Mutating a nanobody against a bacterial PEGA domain-containing protein

The target, a PEGA domain-containing protein: MSGSYLSTSNPYFNDRYSFNTTISNLNSNYLPYGYGNGSITVWTNCGTDGNIKVYLNGTYIGKLTKYFINGIPNCGELGTLSVNKPEGIYKIEAKGNEYSWSGNIKISRDRCLIQGLQK

The starting nanobody: QVQLQESGGGLVQAGGSLRLSCAASERTSRIGQVGWFRQGPGKEREFAAAIIWKSGKTYYADSVKGRFTISRDNDKNTVYLQMNSLKPDDTAVYYCAADIIADEDAVRNLDFYDYWGQGTQVTVSS

Predicted structure:
């Protein structure tokens, strides 16, 4: 219940998302990392560009088939793409039917980065 | 909104040949890659072959390499799977799959493909 809400500021993801990015950390029990890992939760507000394929460091990690228009989802929320990764800097890329997104992100140990793909 | 229609399935004796076709709708001329997947009785759907539309580069599962040939006809928005030297183990429903994004490293990944045909049955009798 007492969520350890670790709020982090992350450098903005591409120019369209840079200003009101809210980075919220998941409660520590959601991130079962004991090994220097963090997580990223990817979401989109774009419902008009088909499924969005997502890549970290050039590797396809999954796709978004849902979108959110009424606020930022929580880490691991249904409809997001959530993966665990070692802490570090990653290039994120995403591709829909017509739009694409790219940028660099930092995944921090024991924290969850919430990364939006907004148009 | 790619619509895919397979054809060419049927019953064939072992050692025989079939050619499957996968026609894409005319409204969806933007195709990045096309794959053929198959599902045998009691088995999971598995990769058979794929082609990257722009480059023409092809990929095959080890189980079909040398016997199956995937090709494309750009003018007809159609992909073909020529299946030679068919074996009873090739018996399956064959599905055409496509995506508008090309990714050579994801050609074998069923999750990557957003568009699927209804499937066509291939039955190889001994």
């Amino acid at each position: 219940m007492s969520g350890s809400y670790l709020s982090t500021s992350n450098p903005y993801f591409n120019d369209r998302y840079s200003f009101n990015t809210t980075i919220s950390n998941l409660n520590s029990n959601y991130l079962p990392y004991g090994y220097g890992n963090g997580s990223i939760t990817v979401w989109t507000n774009c419902g008009t560009d088909g499924n969005i394929k997502v890549y970290l460091n050039g590797t396809y990690i999954g796709k978004l088939t849902k979108y959110f228009i009424n606020g930022i989802p929580n880490c691991g929320e249904l409809g997001t793409l959530s993966v665990n990764k070692p802490e570090g800097i990653y290039k994120i890329e995403a591709k829909g039917n017509e739009y694409s997104w790219s940028g660099n992100i930092k995944i921090s140990r024991d924290r969850c980065l919430i990364q939006g793909l907004q148009k | 909104q790619v619509q895919l229609q397979e054809s060419g399935g049927g019953l064939v004796q072992a050692g025989g040949s079939l050619r499957l076709s996968c026609a894409a709708s005319e409204r969806t001329s933007r195709i990045g890659q096309v794959g053929w997947f198959r599902q045998g009785p009691g088995k999971e759907r598995e990769f058979a072959a794929a082609i990257i539309w722009k480059s023409g580069k092809t990929y095959y599962a080890d189980s079909v390499k040398g016997r199956f040939t995937i090709s494309r006809d750009n003018d007809k928005n159609t992909v073909y799977l020529q299946m030679n030297s068919l074996k009873p183990d090739d018996t399956a429903v064959y599905y055409c799959a496509a995506d508008i994004i090309a990714d050579e490293d994801a050609v074998r990944n069923l999750d990557f493909y957003d568009y699927w045909g209804q499937g066509t049955q291939v039955t190889v009798s001994s």

The target site combines strand residues Lys53, Tyr55, Tyr60, Lys63 and Lys95 with loop residues Gly50, Asn51, Gly96, Asn97 and Glu98. It offers positive charges, aromatic rings and polar amides. The nanobody meets it mainly through its third binding loop, CDR3, with CDR1 also making contact. Numbering is sequential along each chain and follows no antibody scheme.

Every structure and every shift in binding described here is computed, and none has been checked by experiment. Each variant is built from and compared with the incumbent, the best design so far.

1. Problem: What does R30M in CDR1 do? Solution: Predicted binding is about the same, and the incumbent stays. Arg30 forms a salt bridge with target Glu98, whereas the neutral methionine finds no lasting partner. That charge pair appears to contribute little overall.

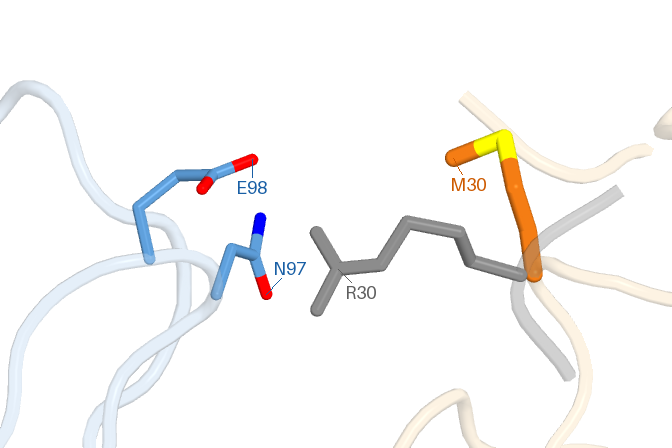
R30M beside target Asn97 and Glu98, with the old side chain gray, the new one orange and target residues blue. Throughout, dashed lines are the polar contacts of just the one model drawn; the discussion ignores those that don't recur across predictions.

2. Problem: How does D111P in CDR3 fare? Solution: Computed binding goes down sharply. Asp111 hydrogen-bonds to target Tyr60 and makes a backbone hydrogen bond with target Lys63. With proline, the nanobody cannot be placed reliably. Losing the polar side chain or constraining the loop could be responsible.

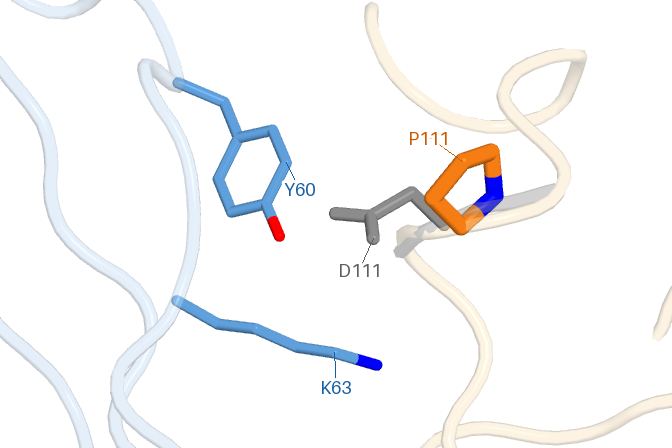
D111P laid onto the earlier design's pose, with target Tyr60 and Lys63.

3. Problem: What follows from D103L, also in CDR3? Solution: The variant badly underperforms in silico. Asp103 hydrogen-bonds to target Tyr55, which leucine's hydrocarbon side chain cannot do. No dependable complex emerges, suggesting that the polar contact matters.

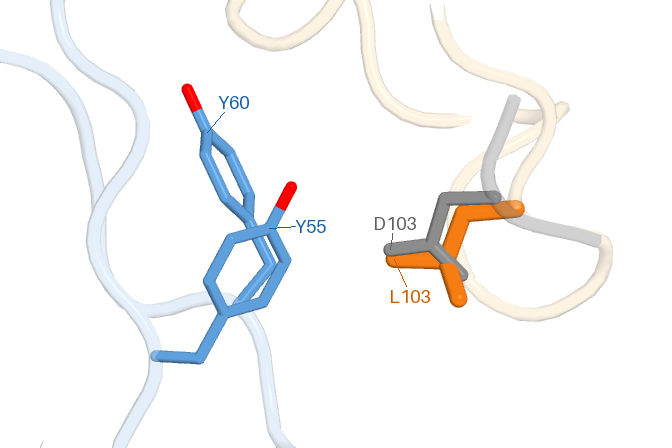
D103L with target Tyr55 and Tyr60.

4. Problem: What happens when CDR3 takes N109K and D111F together? Solution: Predicted binding is far weaker. In the incumbent, Asn109 only grazes target Tyr60, while Asp111 bonds with target Tyr60 and Lys63. The variant's placement is uncertain. Removing an acid and adding a positive charge plausibly suits this lysine-rich site poorly, but the two effects cannot be separated.

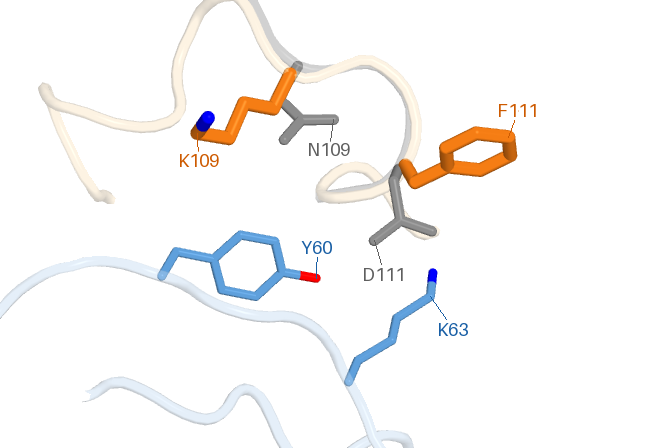
N109K and D111F with target Tyr60 and Lys63.

5. Problem: How does I100Y in CDR3 compare? Solution: Computed binding goes up, and this variant becomes the incumbent. Tyr100 rests against target Asn97 as isoleucine does, and the binder's Tyr115 gains a hydrogen bond to that same asparagine. The flat ring may fit the amide better and help settle the surrounding loop.

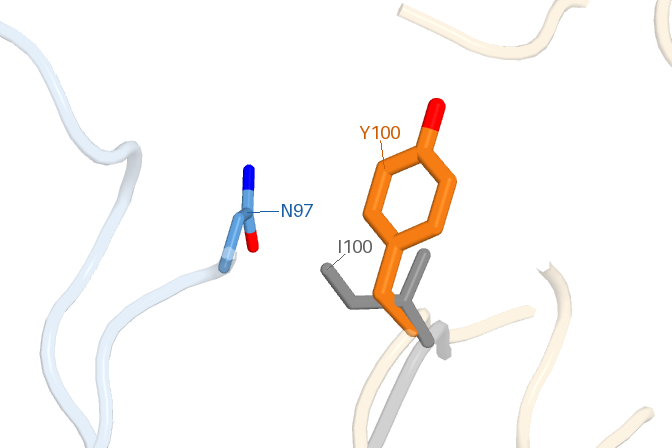
I100Y with target Asn97.

6. Problem: What comes of pairing F112L with D114T in CDR3? Solution: The pair is computed to be strongly unfavorable. Phe112 lies against target Lys53 and Tyr60, with a backbone hydrogen bond to that lysine. Asp114 touches and hydrogen-bonds to target Asn51 and forms salt bridges with target Lys53 and Lys63. With both ring and charge removed, no trustworthy binding arrangement is found, and either loss could be the cause.

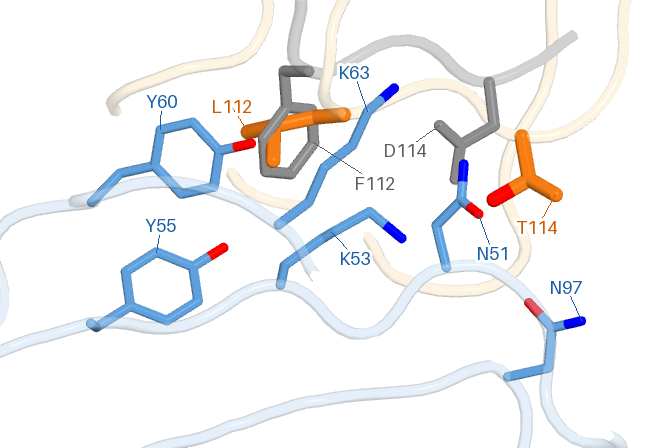
F112L and D114T with target Asn51, Lys53, Tyr55, Tyr60, Lys63 and Asn97.

7. Problem: What if D114T comes with D103V instead? Solution: Predicted binding is much weaker. Valine cannot reproduce Asp103's hydrogen bond to target Tyr55, and threonine cannot form Asp114's salt bridges. CDR3 gives up two acids, a likely cost beside the target's lysines, though the modelled complex is too uncertain to show what replaces their contacts.

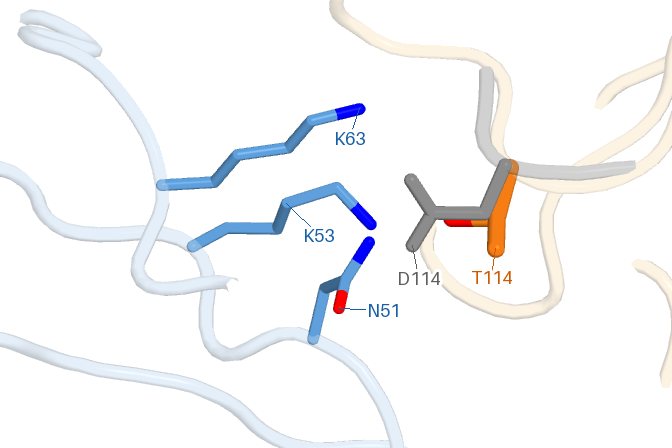
D114T laid onto the earlier design's pose, with target Asn51, Lys53 and Lys63.

8. Problem: How does D103L behave now that the binder carries Tyr100? Solution: Computed binding again goes down steeply. In this incumbent, Asp103 both presses against target Tyr55 and hydrogen-bonds to it, while the leucine variant has no reliable placement. Hydrophobic bulk seems a poor substitute in either background.

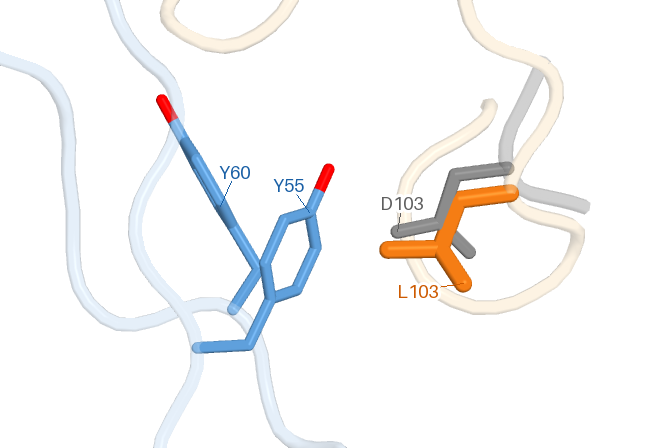
D103L with target Tyr55 and Tyr60.

9. Problem: What do I101T and D111E do together in CDR3? Solution: The variant outperforms the incumbent in silico, and both mutations carry forward. Ile101 sits against target Lys53 and Lys95, whereas Thr101 only brushes those lysines and target Tyr55 and Gly96. Glu111 keeps the hydrogen bond to target Tyr60 and the backbone bond with target Lys63, and adds packing against that lysine. The longer acid's reach may help, but neither mutation is tested alone.

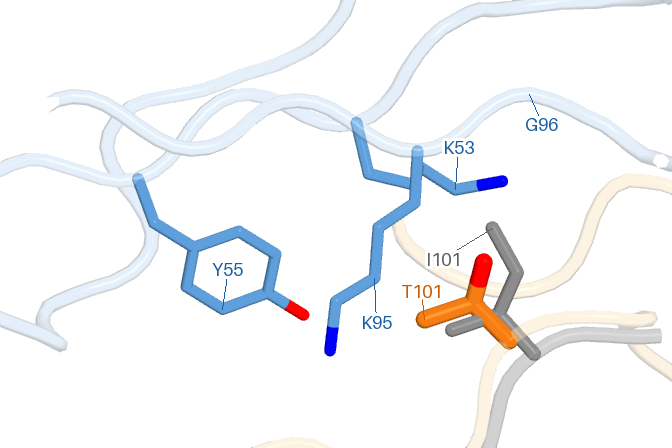
I101T with target Lys53, Tyr55, Lys95 and Gly96.

10. Problem: What is the effect of E111K, a charge reversal in CDR3? Solution: Predicted binding is weaker. Lys111 retains the backbone hydrogen bond with target Lys63 but loses the packing there, along with the hydrogen bond to target Tyr60. A positive side chain probably sits less comfortably beside a target lysine than an acid does.

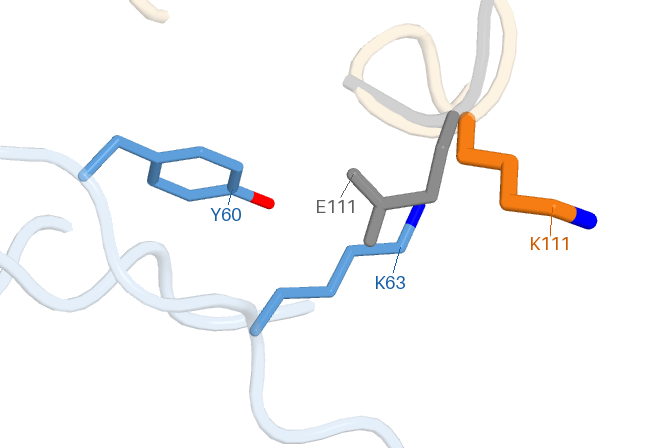
E111K with target Tyr60 and Lys63.

11. Problem: How does A106Q in CDR3 turn out? Solution: The mutation is computed to be favorable and joins the incumbent. Ala106 has no consistent contact with the target, while the longer glutamine reaches target Tyr60 and lies against it. This added contact surface is the likely source of the gain.

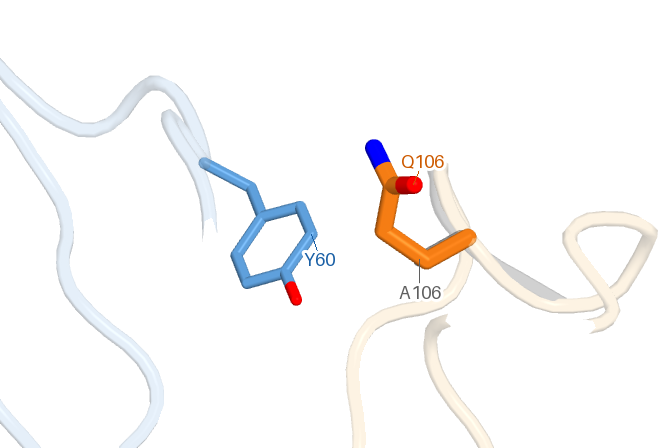
A106Q with target Tyr60.

12. Problem: What results from Q106T plus F112H in CDR3? Solution: Computed binding goes down by a wide margin. Thr106 still meets target Tyr60, and His112 still lies against target Lys53 and Tyr60, but its backbone hydrogen bond with that lysine is gone. Elsewhere, Thr101 gains packing against target Lys95 and Glu111 a salt bridge with target Lys63. These additions apparently cannot offset the two substitutions, whose separate costs are unknown.

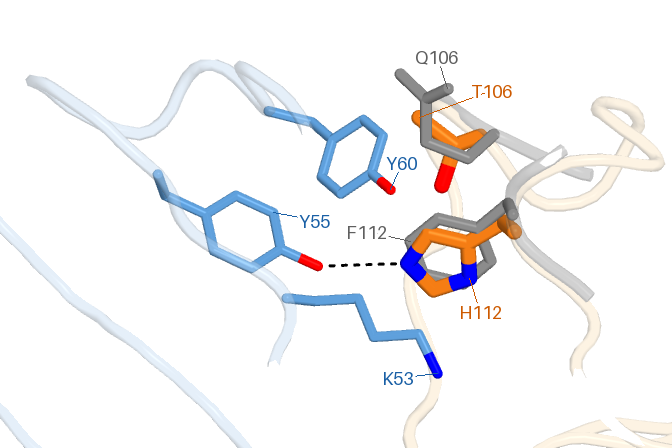
Q106T and F112H with target Lys53, Tyr55 and Tyr60.

13. Problem: How does CDR3 respond to D99I with Y100L? Solution: This variant heavily underperforms in silico. Asp99's salt bridge with target Lys53 gives way to simple packing, while Leu100 stays against target Asn97. Phe112 also loses its backbone bond with target Lys53, and Tyr115 its hydrogen bond to target Asn97. The disturbance seems to spread along the loop.

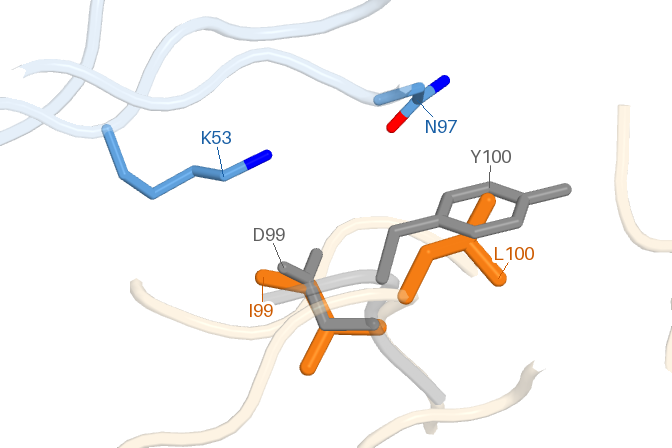
D99I and Y100L with target Lys53 and Asn97.

14. Problem: What about F112D and Y115M, which replace two CDR3 aromatics? Solution: Predicted binding is far weaker. The pair removes the ring lying against target Lys53 and Tyr60 and the tyrosine that hydrogen-bonds to target Asn97, and no credible complex results. Adding an acid near a lysine does not appear to make up for those losses.

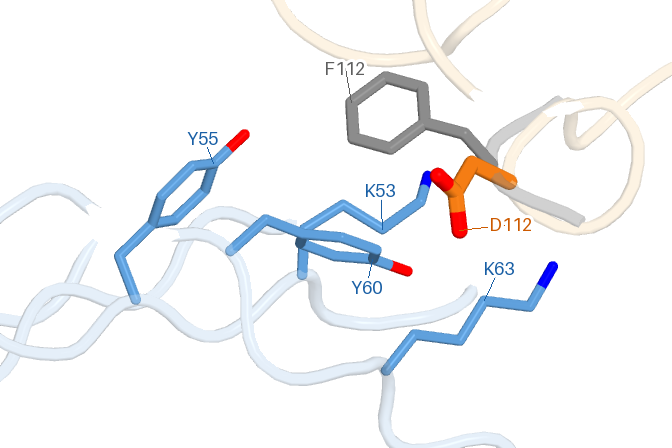
F112D laid onto the earlier design's pose, with target Lys53, Tyr55, Tyr60 and Lys63.

15. Problem: Where do Y100N and D114N in CDR3 lead? Solution: The combination is computed to be highly unfavorable. Asn100 scarcely reaches target Asn97, where tyrosine makes close contact. Asn114 still touches target Asn51 but no longer hydrogen-bonds to it, and the salt bridges with target Lys53 and Lys63 become ordinary hydrogen bonds. Both the reduced packing and the lost charge may contribute.

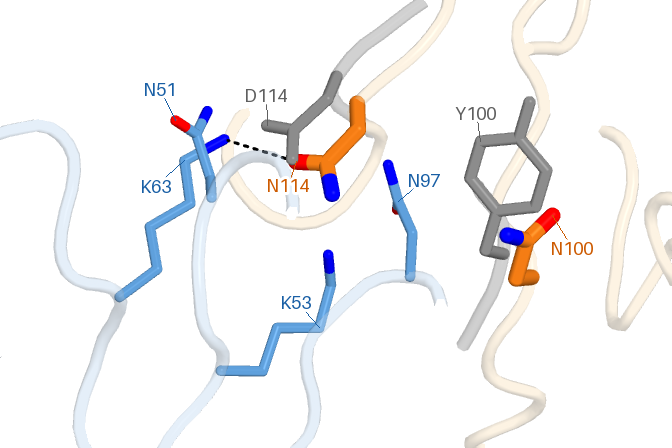
Y100N and D114N with target Asn51, Lys53, Lys63 and Asn97.

16. Problem: What does D99Y in CDR3 do on its own? Solution: Computed binding goes down greatly. Tyrosine cannot replace Asp99's salt bridge with target Lys53, and the nanobody's position becomes uncertain. Along with the earlier variant containing D99I, this suggests that a small acid suits the spot, whether for its charge, its size or both.

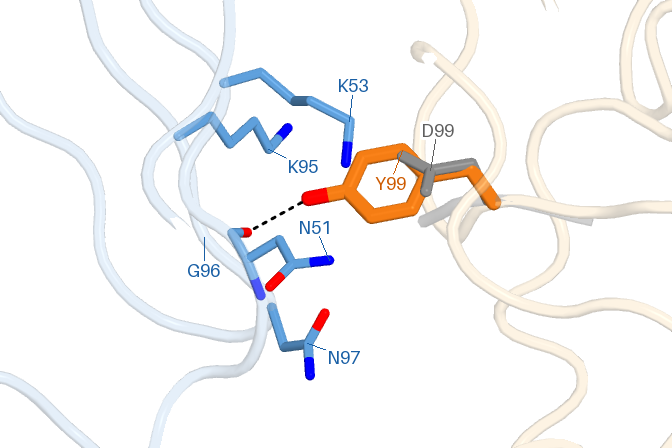
D99Y with target Asn51, Lys53, Lys95, Gly96 and Asn97.

17. Problem: How does F112L in CDR3 fare alone? Solution: Predicted binding is much weaker. Leu112 keeps contact with target Tyr60 but loses both the packing and the backbone hydrogen bond with target Lys53. Phenylalanine's broad, nonpolar ring probably spans the two residues and positions the backbone in a way that neither leucine nor histidine matches.

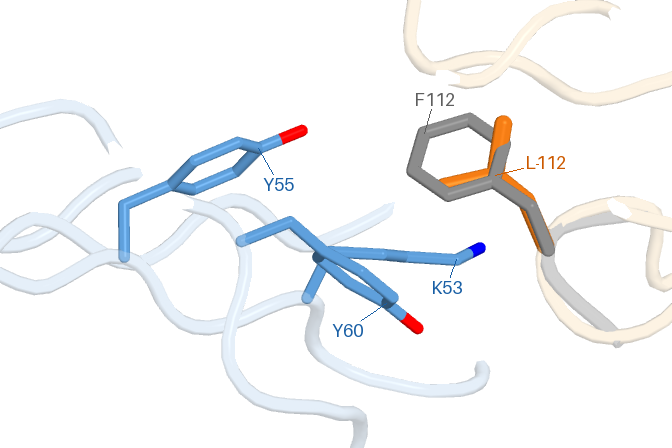
F112L with target Lys53, Tyr55 and Tyr60.

18. Problem: What happens with E111P in CDR3? Solution: The variant underperforms in silico. Pro111 keeps the backbone hydrogen bond with target Lys63, but gives up glutamate's hydrogen bond to target Tyr60 and its packing against both residues. Because the backbone bond survives, the cost probably lies in the missing side-chain contacts.

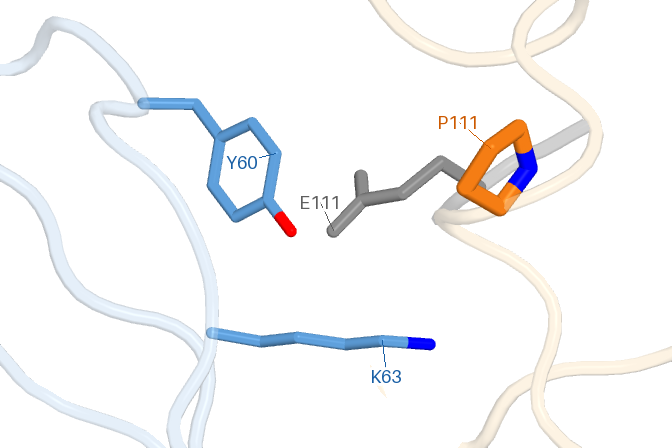
E111P with target Tyr60 and Lys63.

The best design overall carries I100Y, I101T, A106Q and D111E, all in CDR3. Its predicted binding is far stronger than the starting nanobody's, and its interface is modelled with confidence.

Its sequence: QVQLQESGGGLVQAGGSLRLSCAASERTSRIGQVGWFRQGPGKEREFAAAIIWKSGKTYYADSVKGRFTISRDNDKNTVYLQMNSLKPDDTAVYYCAADYTADEDQVRNLEFYDYWGQGTQVTVSS

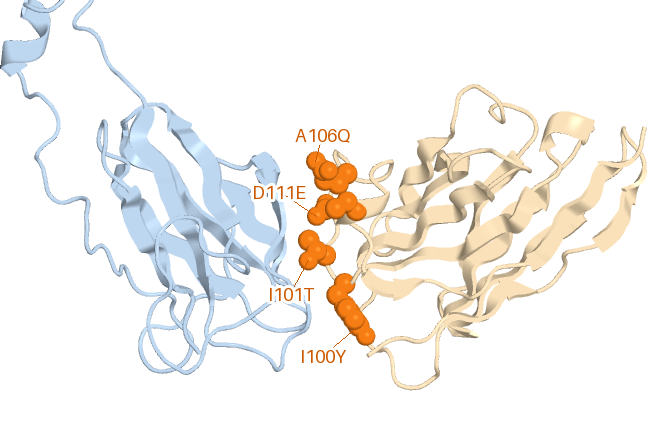
The whole final complex, with the target pale blue, the binder pale orange and the side chains that differ from the start as orange spheres.

What does this target want from a binder? The predictions favor well-placed acids in CDR3. Asp99 pairs with target Lys53, Asp114 links target Lys53, Lys63 and Asn51, and Asp103 hydrogen-bonds to target Tyr55. Binder position 111 also favors an acid, with glutamate lying against target Tyr60 and Lys63, although its advantage over aspartate is seen only alongside I101T.

Around those charges, the predictions favor Phe112 across target Lys53 and Tyr60, Tyr100 against target Asn97, and a side chain with glutamine's reach at position 106 to meet target Tyr60. The binder's Tyr115 adds a hydrogen bond to target Asn97, though its contribution is never isolated. Binder positions 30 and 101 look more forgiving, accepting methionine and threonine respectively.

The predictions argue against swapping the interface acids for hydrophobic or neutral residues, putting lysine or proline at binder position 111, and shrinking the binder's Phe112. Several of these warnings rest on paired mutations, and the clearest come from single changes at binder positions 99, 103, 111 and 112.